Interviewer: The target is an autophagy-related protein from Pentapetalae: MGKAKSFKDEFTFEQRLDEATDMLAKYPDRVPVIAEKYSRTDLPVLEKKKFLVPKDMSVGHFIHILSGRLRLAPGKALFVFVKDTLPQTSCLLNSVYETYKDEDGFLYMCYSSEKTFGGVATVL

The starting nanobody, numbered sequentially like the target, is: QLQLVESGGGLVQAGGSLRLSCTASGSTGSMGWFRQGPGKEREFVAYIISVTGETYYADSVKGRFTISRDNAKNTLYLQMNSLKSEDTAVYYCAARPPTPRAPRVWGKGTRVTVSS

The two are predicted to dock like this:
């Protein structure tokens, strides 16, 4: 079994820019998000890592959706990180998107069962 | 076939400003600027989505460059302020027709040289 490639390893910058901008043009009330597993977590790999998320959805609501997609047992912890930051669950996705969107137009999130990245602590 | 014609390149002193223009021969869904410095790979500079007006910038130019579009003239602009020597490059206009998954079309480029 080969390793799953990250979205950035699988696609060139221009391909990612084209995809994100097509999605933004077609769905102006949504933001394109890539959610990927932290390599050291015991959580399963998402079958589908690309999401179109309503701009007015909270981070907490999106975590709930991810928990369902991952089929997590009740009470199993799920956290999402953006550039080594744990956004508050009350933040709107649009606010997170505008602050942390990548140059390619996607918002990249990393999901984990722990509040910290194992060997990679929050960096200043 | 969609055609793009850039203009506005030239020689400018560091700290100065320059405005690039790109006129499109037909409808576009998104437009942007890329640049290629001496001995470097082409890199993204800025992009605008025609339908929403949303803009995107490379980290290296945020706060200094402004992309905009005049729909009546079918013309894309790049206002470049606080220019630095590392901004020296050939600047390419790029656009995609409004159809989904349309391939990107490139202009011939316009040269910008920033002297110290």
């Amino acid at each position: 079994m080969g390793k799953a490639k990250s979205f950035k390893d699988e696609f060139t910058f221009e391909q990612r820019l084209d995809e994100a901008t097509d999605m933004l043009a077609k769905y102006p009330d949504r933001v394109p998000v890539i959610a990927e597993k932290y390599s050291r977590t015991d959580l399963p790999v998402l079958e589908k890592k690309k999401f179109l998320v309503p701009k007015d959805m909270s981070v907490g609501h999106f975590i709930h959706i991810l928990s369902g997609r991952l089929r997590l047992a009740p009470g199993k912890a799920l956290f999402v990180f953006v550039k080594d930051t744990l956004p508050q669950t009350s933040c709107l996705l649009n606010s997170v998107y505008e602050t942390y969107k990548d140059e390619d137009g996607f918002l990249y999130m990393c999901y984990s069962s722990e509040k910290t990245f194992g060997g990679v602590a929050t960096v200043l | 076939q969609l055609q793009l014609v850039e203009s506005g390149g030239g020689l400018v002193q560091a700290g100065g400003s320059l405005r690039l223009s790109c006129t499109a021969s037909g409808s576009t869904g998104s437009m942007g600027w890329f640049r290629q410095g001496p001995g470097k790979e082409r890199e993204f500079v800025a992009y605008i989505i025609s339908v929403t007006g949303e803009t995107y910038y490379a980290d290296s130019v945020k706060g200094r460059f402004t992309i905009s579009r005049d729909n009546a003239k079918n013309t894309l602009y790049l206002q470049m302020n606080s220019l630095k020597s590392e901004d020296t490059a050939v600047y390419y206009c790029a656009a995609r027709p409004p159809t989904p998954r349309a391939p990107r079309v490139w202009g011939k480029g316009t040269r910008v040289t920033v002297s110290s």

Designer: All the structures and binding effects we discuss are computed predictions, not measurements.

Interviewer: What does R104N, near the end of the binder's CDR3, do?

Designer: It is disfavored by the calculation relative to the start. Arg104 forms salt bridges with Glu14 and Asp18 on a target helix, and the variant has no reliably predicted binding position. Short, neutral asparagine probably cannot replace that charge pairing.

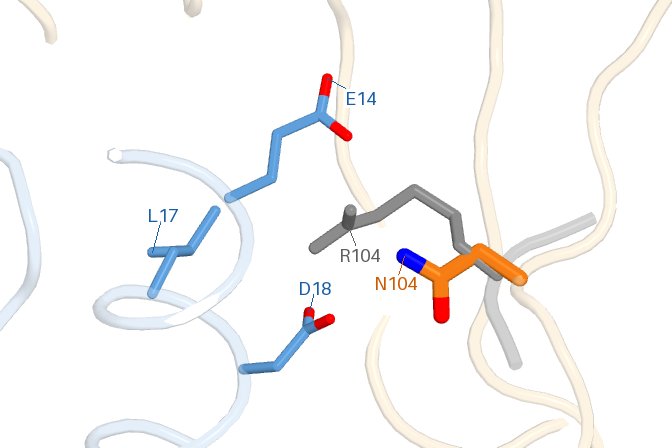
R104N is laid onto the earlier design's pose, with the old side chain gray, the new one orange and target Glu14, Leu17 and Asp18 blue. Dashes in these pictures mark polar contacts in a single prediction; some don't hold up in repeat predictions, and the text doesn't count them.

Interviewer: How about I49L, in CDR2?

Designer: It scores below the start. Ile49 rests against the target's helical Thr21, Leu24 and Ala25, and with leucine the docking becomes uncertain. The two side chains match in size and are both hydrophobic, so the position of the branch may matter.

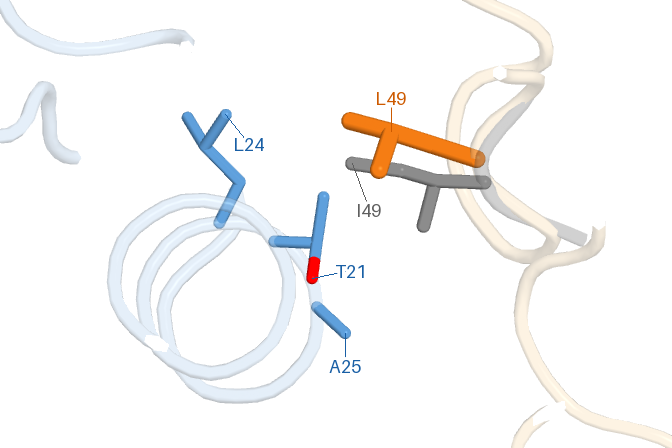
I49L is shown with target Thr21, Leu24 and Ala25.

Interviewer: And T55Y, farther along CDR2?

Designer: That comes out behind in the prediction. Thr55 makes a backbone hydrogen bond to target Lys101, and the variant cannot be placed with confidence. Tyrosine could in principle keep a backbone bond, so the contacts don't explain this result.

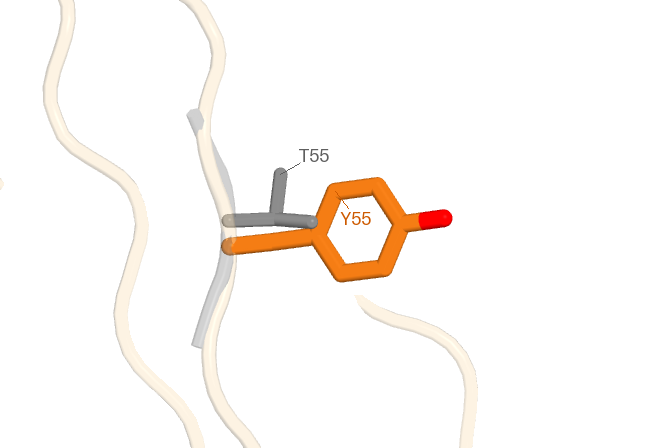
T55Y is shown with no target residue close enough to be drawn.

Interviewer: What happens with T52L, in the same loop?

Designer: It is expected to be a weaker binder than the start. Thr52 only grazes target Leu24 and Pro28. Leucine might seem suited to those nonpolar neighbors, yet no dependable complex emerges, perhaps because the extra bulk is hard to accommodate.

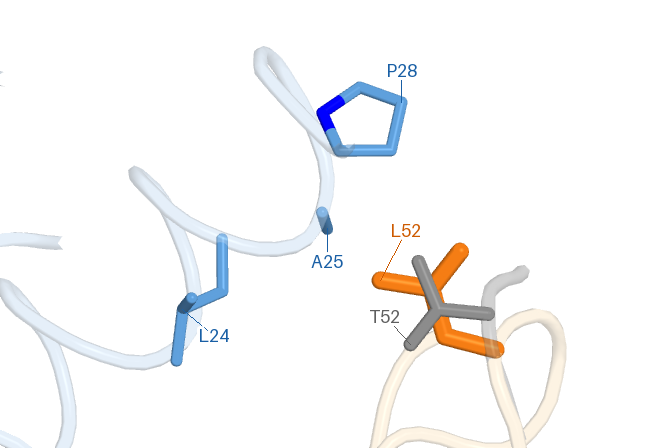
T52L appears beside target Leu24, Ala25 and Pro28.

Interviewer: How does I49N fare?

Designer: It is inferior to the start by the score. Isoleucine's fit against target Thr21, Leu24 and Ala25 gives way to an unsettled binding mode. A polar amide is probably a poor partner for this largely nonpolar patch.

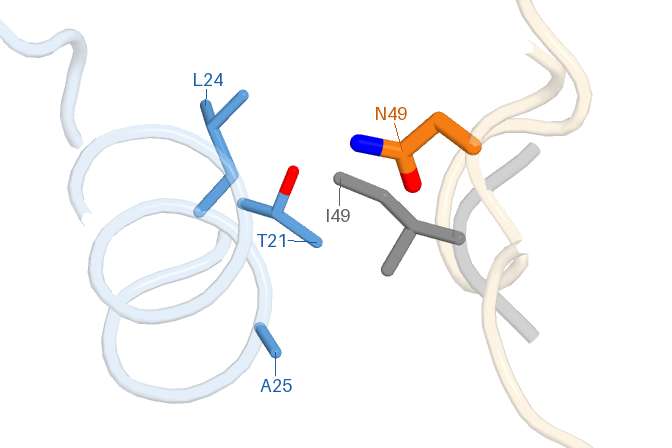
I49N is drawn with target Thr21, Leu24 and Ala25.

Interviewer: What about R96N, at the beginning of CDR3?

Designer: The calculation disfavors it, so the start remains the best design so far. Arg96 lies against target Asp18 and forms salt bridges with both Asp18 and Asp22. The variant's placement is doubtful, plausibly because asparagine has neither the charge nor the reach for them.

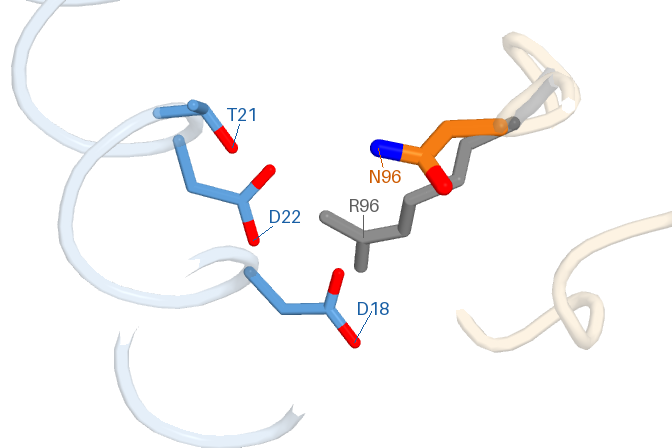
R96N is laid onto the earlier design's pose near target Asp18, Thr21 and Asp22.

Interviewer: What does G29K do in CDR1?

Designer: It comes out ahead in the prediction and becomes the best design so far. Gly29 has no lasting contact with the target, whereas Lys29 forms a salt bridge with target Asp22. A long, positive side chain seems to complement the acidic stretch of that helix.

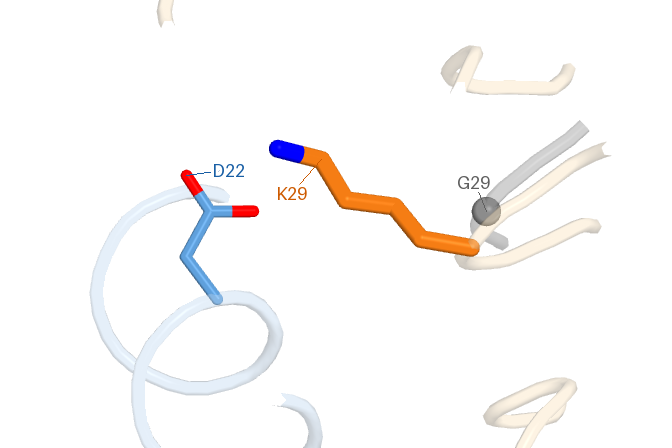
G29K is shown with target Asp22.

Interviewer: With G29K carried forward, how does R96I compare?

Designer: It scores far below the best design so far. Here Arg96 leans on target Asp18 and pairs with Asp22, while the isoleucine variant finds no convincing orientation. A hydrophobic branch probably leaves those carboxylates poorly satisfied.

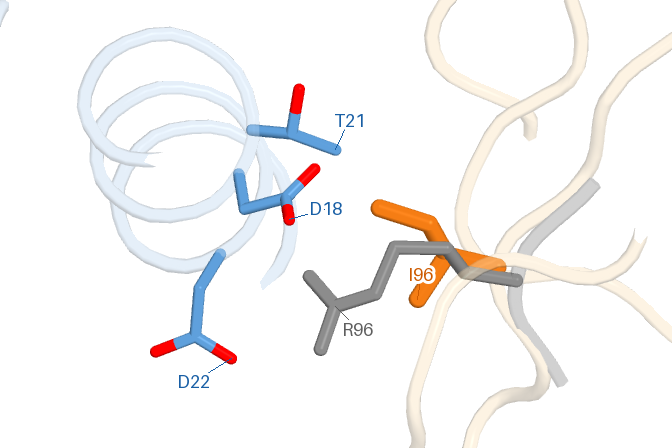
R96I appears with target Asp18, Thr21 and Asp22.

Interviewer: And the mutation K29Y?

Designer: It is strongly disfavored by the calculation, so Lys29 stays. Tyrosine cannot reproduce the salt bridge to target Asp22, and the modelled complex becomes unreliable. That suggests lysine helps through its charge more than by filling space.

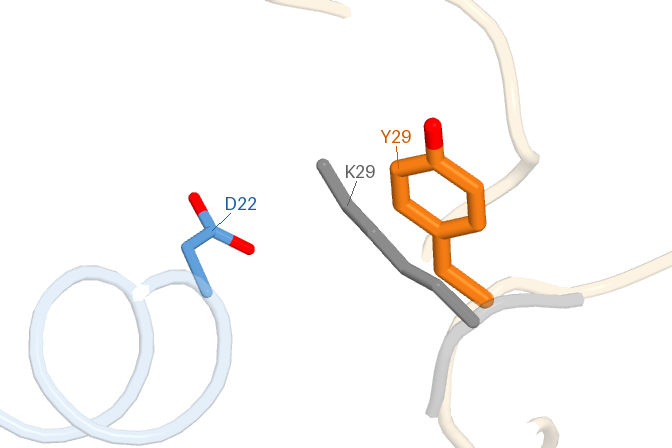
K29Y is drawn beside target Asp22.

Interviewer: What is the result for I49W?

Designer: It is expected to be a much weaker binder. In the best design so far, Ile49 nestles against target Thr21 and Ala25. With tryptophan the docking is unresolved, and I infer that its double ring is too large to sit so close to the helix.

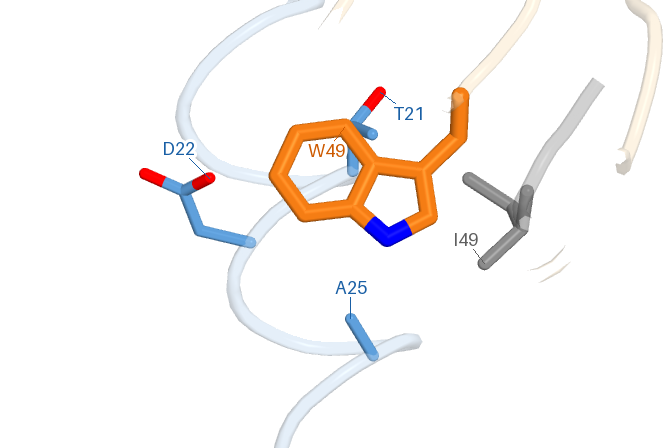
I49W is shown with target Thr21, Asp22 and Ala25.

Interviewer: Where does R96K land?

Designer: Behind the best design so far in the prediction. Lys96 still touches target Asp18 but lacks arginine's salt bridge to Asp22, and binder Phe34 loses its contact with target Glu14. Positive charge alone appears insufficient; arginine's longer reach and broad guanidinium group may both count.

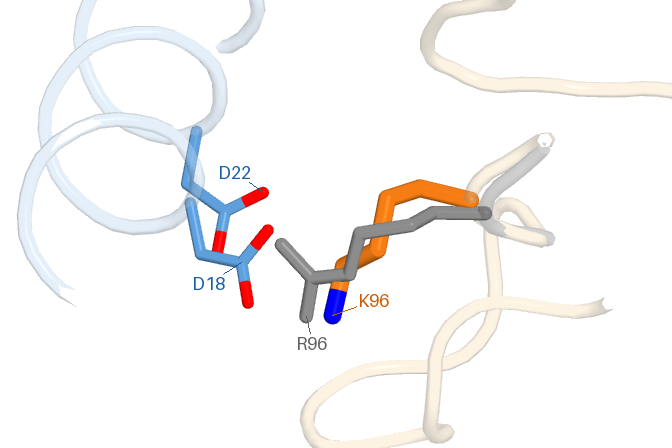
R96K appears beside target Asp18 and Asp22.

Interviewer: What about E54G, back in CDR2?

Designer: The calculation favors it, and it joins G29K in the best design so far. Glu54 forms a salt bridge with target Lys55 but also sits near the like-charged target Glu98. Gly54 makes no persistent contact, while binder Thr52 now settles against target Pro28. Relief from repulsion, or a more adaptable loop, may outweigh the lost bridge.

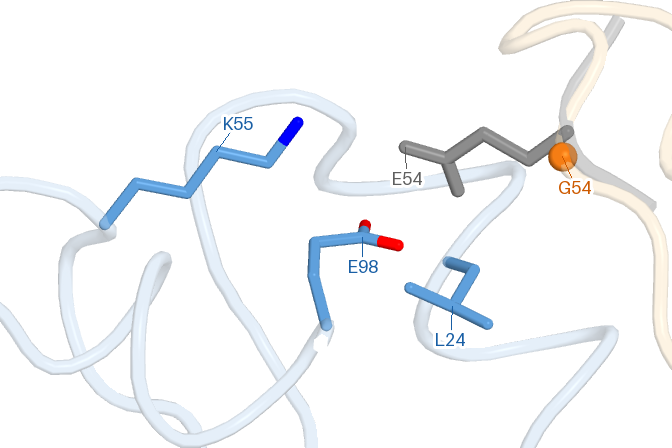
E54G is drawn with target Leu24, Lys55 and Glu98.

Interviewer: On that background, how does I49T do?

Designer: It is far inferior by the score. Ile49 contacts target Thr21 in this design, and the variant has no well-defined position on the target. Threonine keeps the beta branch but is smaller and more polar. Together with leucine, asparagine and tryptophan, it suggests that this site needs the right shape, size and hydrophobicity at once.

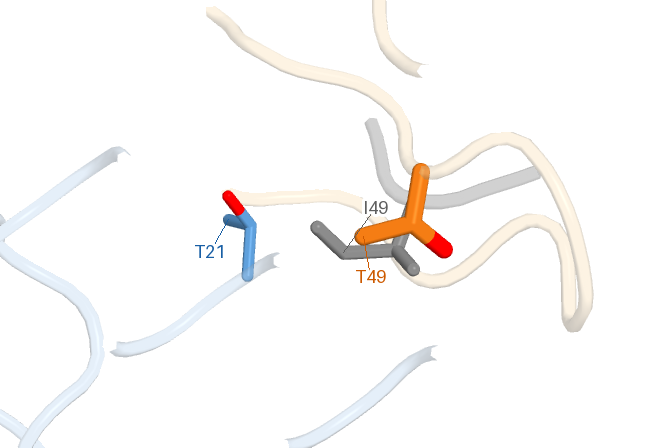
I49T is shown beside target Thr21.

Interviewer: What happens with Y56E, at the edge of CDR2?

Designer: It comes out far behind in the prediction. Tyr56 hydrogen-bonds to target Tyr97 and lies against Lys101 and Gly105 in a target loop. Of those partners, Glu56 keeps only Lys101, adding a salt bridge to it. Binder Phe44 also loses contact with target Glu103, and binder Arg96 loses a hydrogen bond to the backbone of target Asp18. The new charge pair apparently cannot repay those losses.

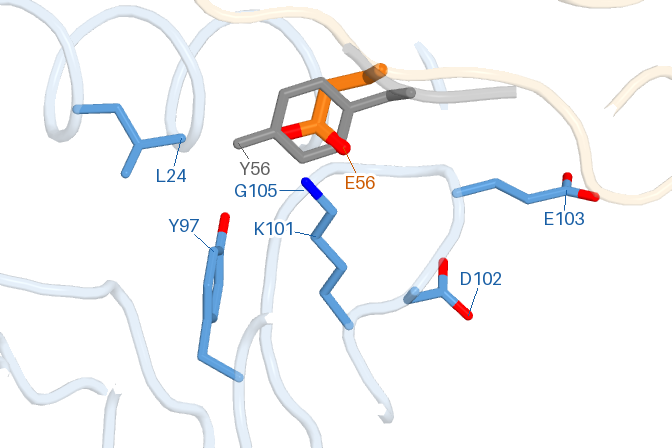
Y56E appears among target residues including Tyr97, Lys101, Glu103 and Gly105.

Interviewer: And Y56D?

Designer: That scores far below the best design so far. Tyrosine's contacts with target Tyr97, Lys101 and Gly105 have no clear replacement, since the variant's docking is too uncertain to read. Aspartate removes the ring, and its charge may be unwelcome near the target's acidic Asp102, Glu103 and Asp104.

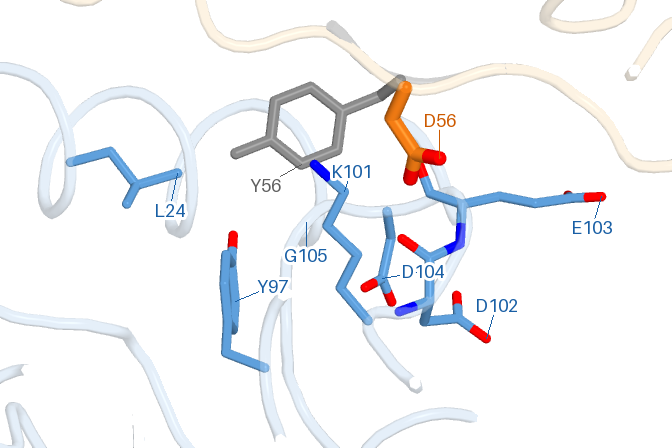
Y56D is laid onto the earlier design's pose near target Leu24, Tyr97 and Lys101 through Gly105.

Interviewer: How does T52Y compare?

Designer: It is disfavored by the calculation. Thr52 rests on target Pro28, whereas Tyr52 instead meets target Tyr97 and hydrogen-bonds to Glu98. Meanwhile binder Phe44, Val51 and Asp59 lose their packing against target Leu17, Ala25 and Glu103, respectively. As with leucine, a larger side chain here may disturb the wider fit.

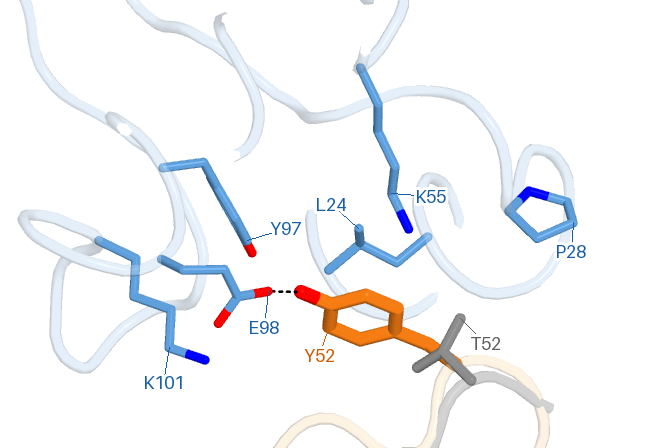
T52Y is drawn with target residues including Pro28, Tyr97 and Glu98.

Interviewer: What does S30A, in CDR1, do?

Designer: It is superior by the score and is carried into the best design so far. Serine and alanine both just brush target Thr21, so the contacts don't explain the gain. Dropping the hydroxyl might suit the local environment or the loop's shape, but that is conjecture.

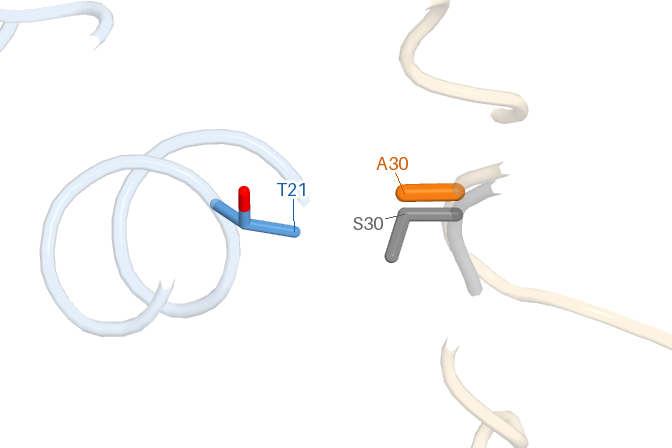
S30A is shown near target Thr21.

Interviewer: How about Y56S?

Designer: It is expected to be a weaker binder than the best design so far. Ser56 hydrogen-bonds to the backbone of target Glu103, in place of tyrosine's contacts with Tyr97, Lys101 and Gly105. Binder Val51 also loses its contact with target Pro28. Serine is probably too small to cover the surface that the ring does.

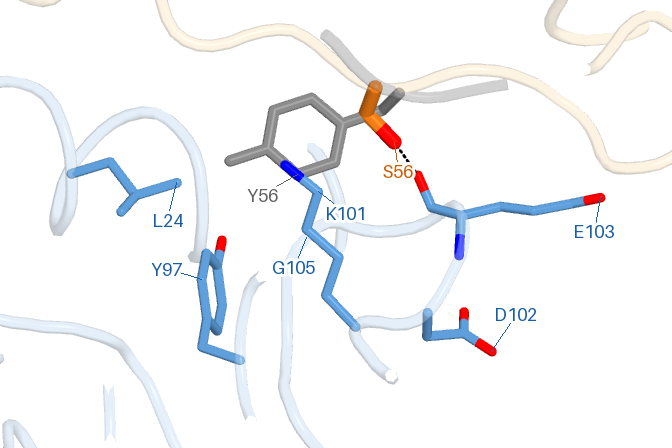
Y56S appears with target residues including Tyr97, Lys101, Glu103 and Gly105.

Interviewer: And Y56H?

Designer: It scores below the best design so far, so Tyr56 stays. His56 sits against target Tyr97 and Lys101 but lacks the hydrogen bond to Tyr97 and the contact with Gly105. Binder Ile49 gains contact with target Ala25, while binder Phe44 and Val51 lose target Glu103 and Pro28, respectively. The smaller ring seems to do only part of tyrosine's job.

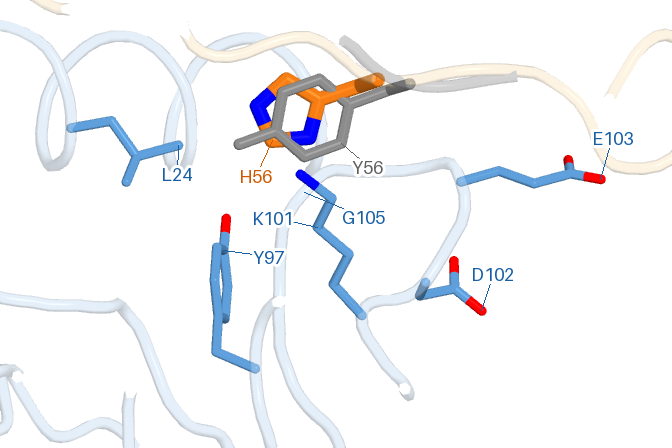
Y56H is drawn among target residues including Tyr97, Lys101 and Gly105.

Interviewer: Which design is best overall?

Designer: The one carrying G29K, S30A and E54G. It comes out far ahead of the start in the prediction, and its interface is modelled with confidence. Its sequence is: QLQLVESGGGLVQAGGSLRLSCTASGSTKAMGWFRQGPGKEREFVAYIISVTGGTYYADSVKGRFTISRDNAKNTLYLQMNSLKSEDTAVYYCAARPPTPRAPRVWGKGTRVTVSS

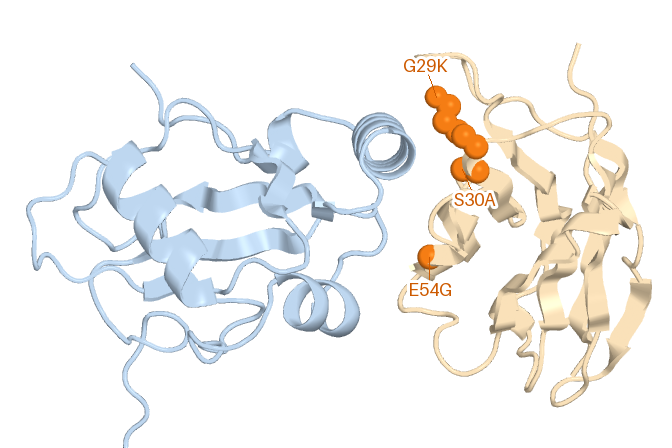
The whole final complex shows the target in pale blue and the binder in pale orange, with orange spheres marking G29K, S30A and E54G.

Interviewer: So what does this target want from a binder?

Designer: The predictions favor positive side chains along its acidic helix. Binder Arg42 pairs with target Glu14, Arg104 with Glu14 and Asp18, Arg96 with Asp18 and Asp22, and Lys29 with Asp22. At binder position 96, even lysine falls short of arginine.

They also favor closely fitted packing beside those charges. Binder Ile49 meets target Thr21 and Leu24 and is preferred to every replacement tried, while the compact binder Thr52 meets target Pro28. Binder Phe34, Phe44, Tyr47 and Val51 add aromatic and aliphatic surface along the stretch from target Phe13 to Pro28, although no variant tests them or Arg42.

At the target's loop from Lys101 to Gly105, the preferred residue is binder Tyr56, which lays its ring against the loop and hydrogen-bonds to target Tyr97. Binder Thr55 and Asp59 add backbone hydrogen bonds to target Lys101 and Glu103. At the margins, the predictions favor alanine at binder position 30 and glycine at 54.

By these calculations, a binder should avoid neutral replacements at 29, 96 and 104, a change of shape or polarity at 49, added bulk at 52 or 55, and smaller or especially acidic residues at 56. A new salt bridge or hydrogen bond is not necessarily favored when it comes at the cost of the surrounding fit.